# Editing a minibinder against phage phi80 gene 30 protein

The target was the gene 30 protein of Enterobacteria phage phi80.

Target sequence: MINKKSNASTPLEKAINAVGGSQKVLAEKVGVTPQAINMLKKRGGSLPVTKMRKYEEVTGLPREVLYPGIFAA

Starting binder sequence: YRELQRTINIVLDHFIRVFRRRVREAKRRGDRRRVRELRREYIRMGRDVLAQMVNEEDPNDPEVLRIAARHLKKYLRRIREVLAEN

Structure prediction before any mutation:
Amino acid sequence: MINKKSNASTPLEKAINAVGGSQKVLAEKVGVTPQAINMLKKRGGSLPVTKMRKYEEVTGLPREVLYPGIFAA
Amino acid sequence: YRELQRTINIVLDHFIRVFRRRVREAKRRGDRRRVRELRREYIRMGRDVLAQMVNEEDPNDPEVLRIAARHLKKYLRRIREVLAEN
Repeated sequence: MINKKSNASTPLEKAINAVGGSQKVLAEKVGVTPQAINMLKKRGGSLPVTKMRKYEEVTGLPREVLYPGIFAA
Repeated sequence: YRELQRTINIVLDHFIRVFRRRVREAKRRGDRRRVRELRREYIRMGRDVLAQMVNEEDPNDPEVLRIAARHLKKYLRRIREVLAEN
């Protein structure tokens, strides 16, 4: 895969960067397994809608950034 | 279940807010076809996001299903109320 610095990073990539760049740290703070994070990555880097408030809390990012398909339209 | 309902409200309230704005814009132009398209689109969006949230939470939990059904019913009523506004 060569798609590293594309035009826009995914919500998952932004969440990882917000906690310092570690998937493991993100998984710990959200309360999920590293496997769950890997699955989100494989599915295109969208975040679970039901965990919206937890992802906001953990990352400090606004919901429009974390869930652009819902809020940024 | 408290967190699920809060998140449902956040998303569906946002959908209603945007729907109301777009319907008002279309009505100002007299574009009745656009209003019908918006109604169909926002009904589908509400159904789809609730189905997604049910699957994320637990599609085999009767309480999750009951919550989703109740919120869908309320959401569809709100869609109708927006369409009836002047």

All structures and binding outcomes described here were computed, and none was measured.

## Contacts around target residues 48 to 53

Step 1 applied Glu3Asp/Glu57Gly to the starting binder, which served as the template. Binder Glu3 packed against target Arg53 and formed a salt bridge with it, while Glu57 grazed target Thr50. The predicted grip neither tightened nor loosened appreciably, and the template was kept. The shorter Asp3 retained the salt bridge without the packing, Gly57 made no lasting contact, and binder His14 lost its hydrogen bond to the backbone of target Ile70. Either acidic side chain appeared adequate at position 3.

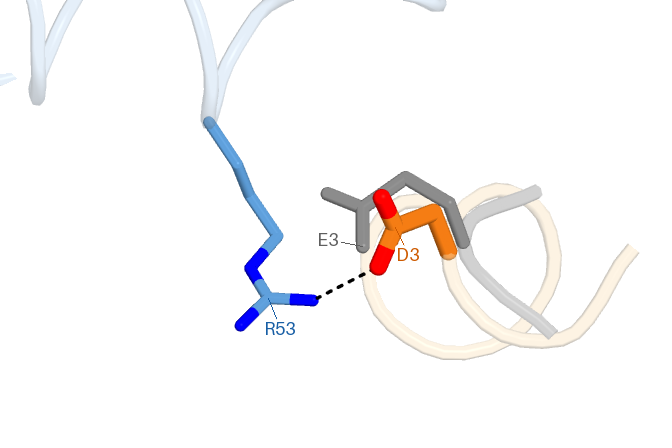
Glu3Asp beside target Arg53, with the old side chain in gray, the new one in orange and the target in blue. In every panel, a dashed line is a polar contact in that particular model; the text counts only contacts that most of the models share.

Step 2 evaluated Thr7Val/His14Phe/Val49Trp/Glu56Phe. Binder Thr7 lay against target Val49 and Met52, and His14 hydrogen-bonded to target Ile70 and touched Phe71. The binder's own Val49 brushed target Val49 and Ile70. Binder Glu56 packed along target residues 48 to 50, hydrogen-bonding to the Val49 and Thr50 backbone and the Thr50 side chain. This variant was predicted to bind far more weakly than the template and was discarded. It could not be placed reliably on the target. Phenylalanine cannot reproduce the side-chain hydrogen bonds of histidine or glutamate, which offered a plausible cause, although no edit was isolated.

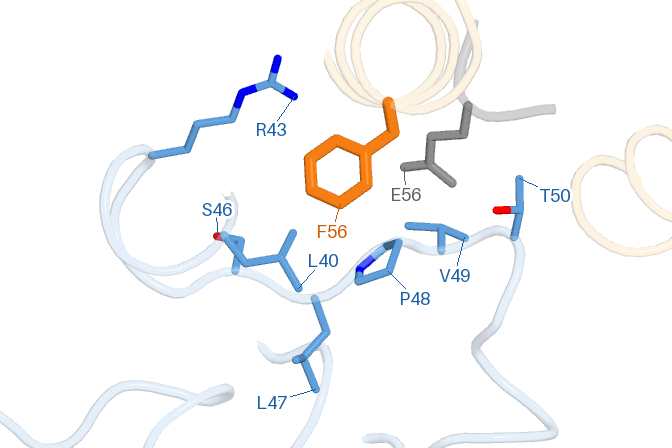
Glu56Phe with nearby target residues, including Pro48, Val49 and Thr50.

Step 3 introduced Thr7Ile/Asp13Asn into helix 1, where Thr7 touched target Val49 and Met52 and Asp13 had no persistent partner. With these edits, predicted affinity increased, and the variant became the template. Ile7 kept the old contacts and added target Thr50 and Arg53, whereas Asn13 remained unengaged. The larger, nonpolar isoleucine probably filled this patch better than threonine, though removing the charge at position 13 may also have contributed.

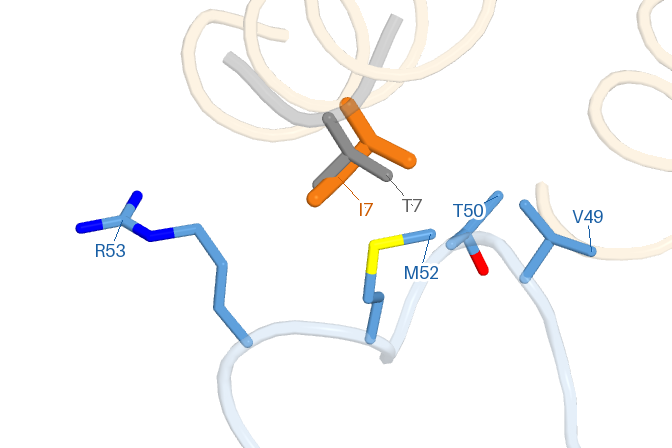
Thr7Ile among target Val49, Thr50, Met52 and Arg53.

Step 4 tested Ile7Thr/Glu57Val/Asn86Gln. Binder Ile7 covered target Val49, Thr50, Met52 and Arg53, Glu57 skimmed target Thr50, and the terminal Asn86 had no stable contact. In the model, this variant engaged the target far less strongly than the template did, and it was dropped. Val57 settled against target Thr50, but Thr7 reached only target Val49 and Met52. Binder Arg6 and Phe15 also lost their packing against target Arg53 and Ile70, respectively. Reduced nonpolar coverage at position 7 seemed the likeliest cause.

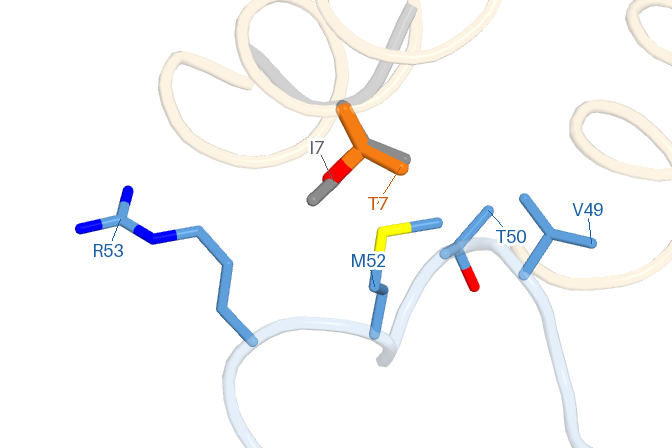
Ile7Thr with target Val49, Thr50, Met52 and Arg53.

## The hydrogen-bonding sites and target Arg53

Step 5 combined Leu4Ser/His14Trp/Gln52Trp/Glu56Ile. Binder Leu4 and Gln52 lightly touched target Thr50 and Val49, respectively. His14 hydrogen-bonded to the target backbone at Ile70, and Glu56 did so at Val49 and Thr50. The modelled grip loosened sharply, so the template stood. No dependable bound arrangement emerged. Isoleucine could not supply the hydrogen bonds of Glu56, and two bulky tryptophans may have crowded the interface, but these effects could not be separated.

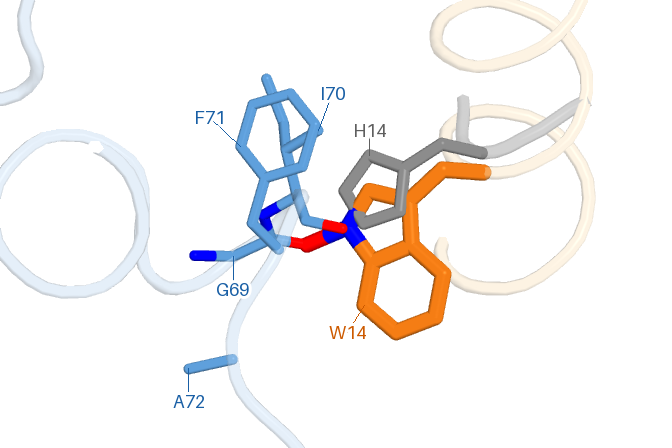
His14Trp near target Gly69, Ile70, Phe71 and Ala72, with the old binder superimposed on the new pose.

Step 6 evaluated Arg6Ile/Glu57Val/Arg80Ala. Binder Arg6 rested on target Arg53, bringing two positive charges together. Glu57 only grazed target Thr50, and Arg80 in helix 3 had no regular target partner. This binder was predicted to bind slightly more strongly than the template and replaced it. Ile6 packed against target Arg53, and Val57 against target Thr50. Closer nonpolar contact, perhaps with some relief of charge repulsion, could have accounted for the small gain.

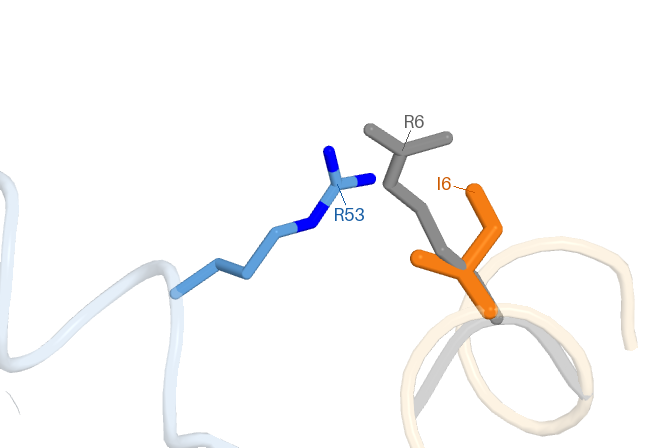
Arg6Ile next to target Arg53.

Step 7 made the edits Ile6Glu/Glu56Leu. Binder Ile6 lay on target Arg53, and Glu56 held the target's Pro48 to Thr50 loop through packing and hydrogen bonds. With this pair, expected affinity decreased steeply, and neither edit was kept. Leu56 still touched target Pro48 and Thr50 but formed no hydrogen bonds, and Glu6 scarcely reached target Arg53. The binder's Glu3 salt bridge disappeared, as did the contacts of Ile7 with target Thr50 and Ile10 with target Arg63. Packing alone probably could not replace a carboxylate that accepted hydrogen bonds from the loop, though Glu6 may have shared responsibility.

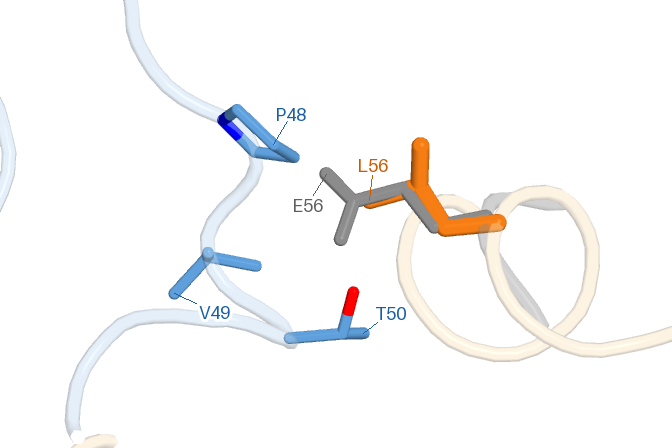
Glu56Leu against target Pro48, Val49 and Thr50.

## The binder's periphery and the face of helix 1

Step 8 introduced Phe19Leu/Glu25Ala/Arg40Ala/Met45Arg across helices 1 and 2. None of the replaced residues contacted the target consistently. The variant was computed to engage the target more strongly than the template did, and it became the new template. The new side chains also lacked steady contacts, although binder His14 gained packing against target Ile70. The effect may have been indirect, as contacts at the edited positions did not explain it.

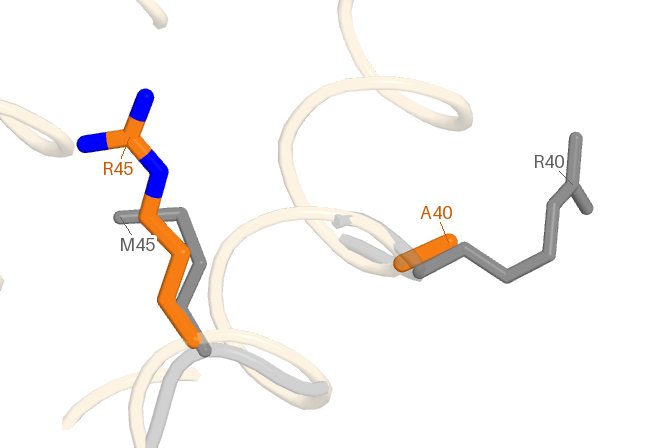
Met45Arg and Arg40Ala, with no target residue near enough to be drawn.

Step 9 applied Ile6Arg/Ile7Thr/Ala25Glu/Arg45Met. Binder Ile6 touched target Arg53, Ile7 spanned target Val49, Thr50, Met52 and Arg53, and the other two residues had no stable partners. The predicted grip loosened greatly, and the template was retained. Arg6 again placed its positive charge beside target Arg53, Thr7 gave up target Thr50 and Arg53, and His14 lost its packing on target Ile70. The parallel with step 4 pointed to position 7, although the other reversions could have added to the loss.

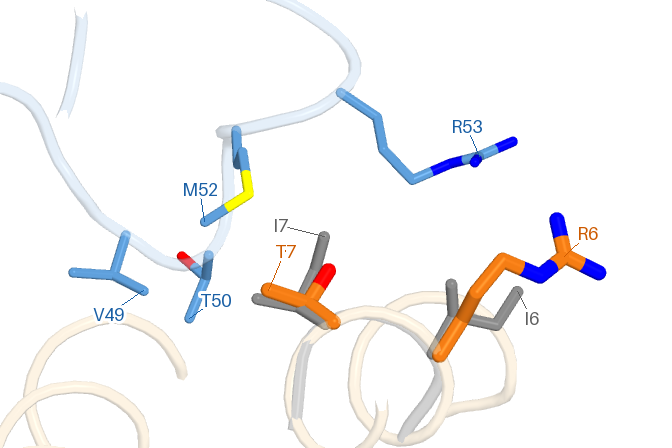
Ile7Thr and Ile6Arg beside target Val49, Thr50, Met52 and Arg53.

Step 10 evaluated Val11Leu/Gln52Val. Binder Val11 sat against target Ile70, and Gln52 brushed target Val49. This binder was predicted to bind about as strongly as the template, which stayed in place. Leu11 reached target Val49, Met52 and Phe71 as well as Ile70, while Val52 remained marginal. Binder His14, however, no longer packed against target Ile70, so the larger leucine may simply have traded contacts with its neighbor.

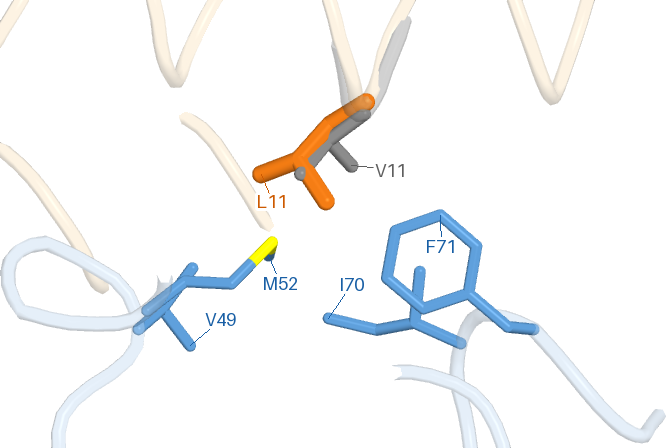
Val11Leu among target Val49, Met52, Ile70 and Phe71.

## Polar contacts and the rim of the interface

Step 11 tested Glu3Gln/Phe15Val/Glu56Asn. Binder Glu3 paired with target Arg53, Phe15 leaned on target Ile70, and Glu56 hydrogen-bonded to target Val49 and Thr50. With these edits, computed affinity fell markedly, and the variant was set aside. Its position on the target was too uncertain to assign contacts. Asparagine, although polar, is shorter than glutamate and uncharged, so it may have failed to hold the loop. Neutralizing position 3 and shrinking position 15 were also possible causes.

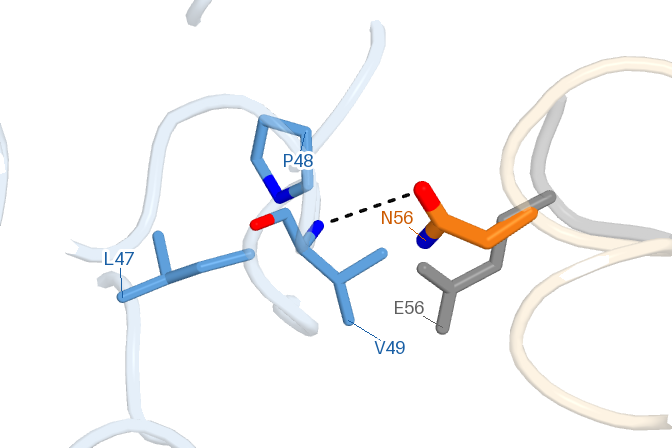
Glu56Asn near target Leu47, Pro48 and Val49, with the old binder overlaid on the new pose.

Step 12 combined Arg33Lys/Ala51Lys/Asn55Gln/Lys74Arg at sites in helices 2 and 3 that lacked lasting target contacts. In the prediction, the variant engaged the target about as strongly as the template did, and it was not adopted. The new residues likewise found no partners, suggesting that these sites tolerated polar replacements because they lay outside the interface.

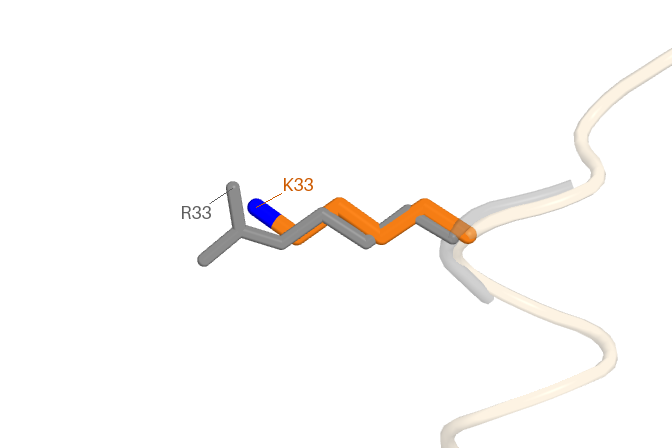
Arg33Lys, with no target residue close enough to appear.

Step 13 introduced Leu4Phe/Ile6Arg/Asn55Gln/Arg66Ala. Binder Leu4 skimmed target Thr50 and Ile6 rested on target Arg53, while Asn55 and Arg66 had no regular contacts. The modelled grip was essentially unchanged, and the template was kept. Phe4 packed against target Thr50, and Arg6 against target Arg53 despite their like charges. Either arginine cost little at position 6, or another edit, perhaps Leu4Phe, offset it.

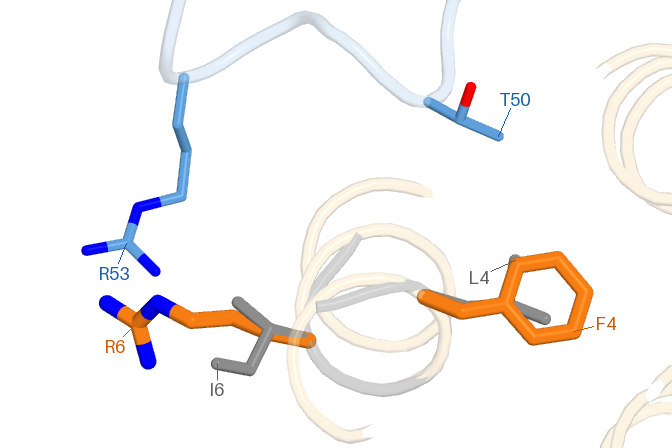
Ile6Arg and Leu4Phe with target Thr50 and Arg53.

Step 14 evaluated Ile6Glu/Asn13Glu/Val18Gln in helix 1. Of the replaced residues, only Ile6 had a steady partner, target Arg53. This binder was predicted to bind far more weakly than the template and was rejected. Glu6 formed a salt bridge with target Arg53, Gln18 grazed target Ile70, Phe71 and Ala73, and binder Arg45 gained hydrogen bonds to the target backbone at Gly69 and Ile70. However, binder Glu3 lost its salt bridge, Ile7 its packing on target Arg53, and His14 its hydrogen bond. The new polar contacts may have displaced a more favorable arrangement.

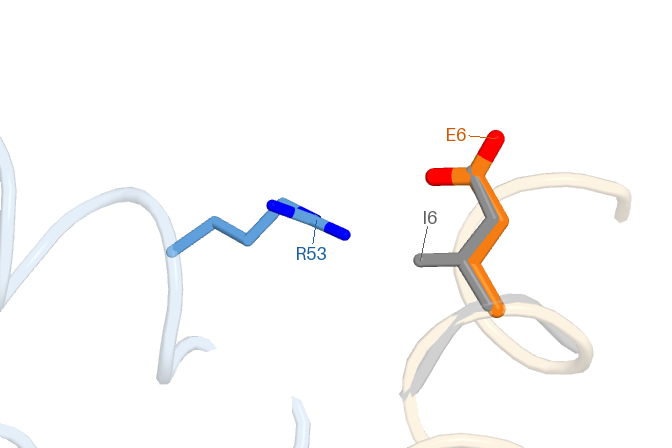
Ile6Glu beside target Arg53.

## The interface as a whole

The best design was the template from step 8, predicted to bind far more strongly than the starting binder. It carried Arg6Ile/Thr7Ile/Asp13Asn/Phe19Leu/Glu25Ala/Arg40Ala/Met45Arg/Glu57Val/Arg80Ala, and its interface was modelled with confidence.

Final binder sequence: YRELQIIINIVLNHFIRVLRRRVRAAKRRGDRRRVRELRAEYIRRGRDVLAQMVNEVDPNDPEVLRIAARHLKKYLRRIAEVLAEN

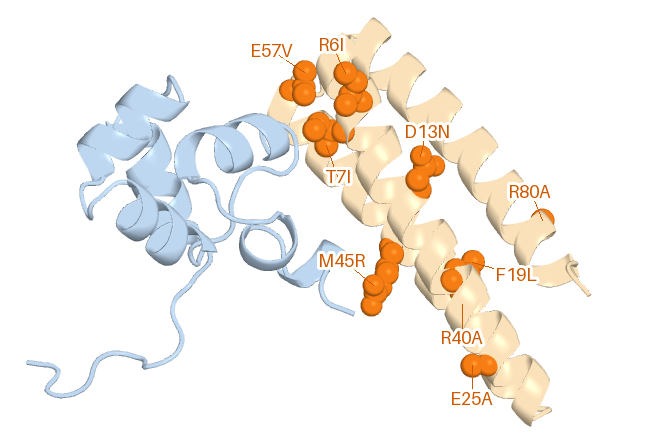
The final complex, with the target in pale blue, the binder in pale orange and side chains that differ from the start as orange spheres.

The predictions favored a largely nonpolar face on binder helix 1. Ile7 covered target Val49, Thr50, Met52 and Arg53, Ile10 met target Arg53, Arg63 and Phe71, and Val11 and Phe15 rested on target Ile70. Flanking these, an acid at position 3 paired with target Arg53, and His14 hydrogen-bonded to the backbone of target Ile70. On helix 2, Glu56 anchored the target's Pro48 to Thr50 loop with hydrogen bonds, supported by nonpolar Met53 and Val57. Evidence for Ile6 and Val57 was modest, and position 11 also accepted leucine.

The predictions disfavored variants that put threonine at position 7, placed glutamate at position 6, replaced Glu56, or exchanged His14 for a larger aromatic residue, although each of these edits was tested only alongside others. Added contacts brought no predicted benefit when they came at the expense of those made by binder Ile7 or His14.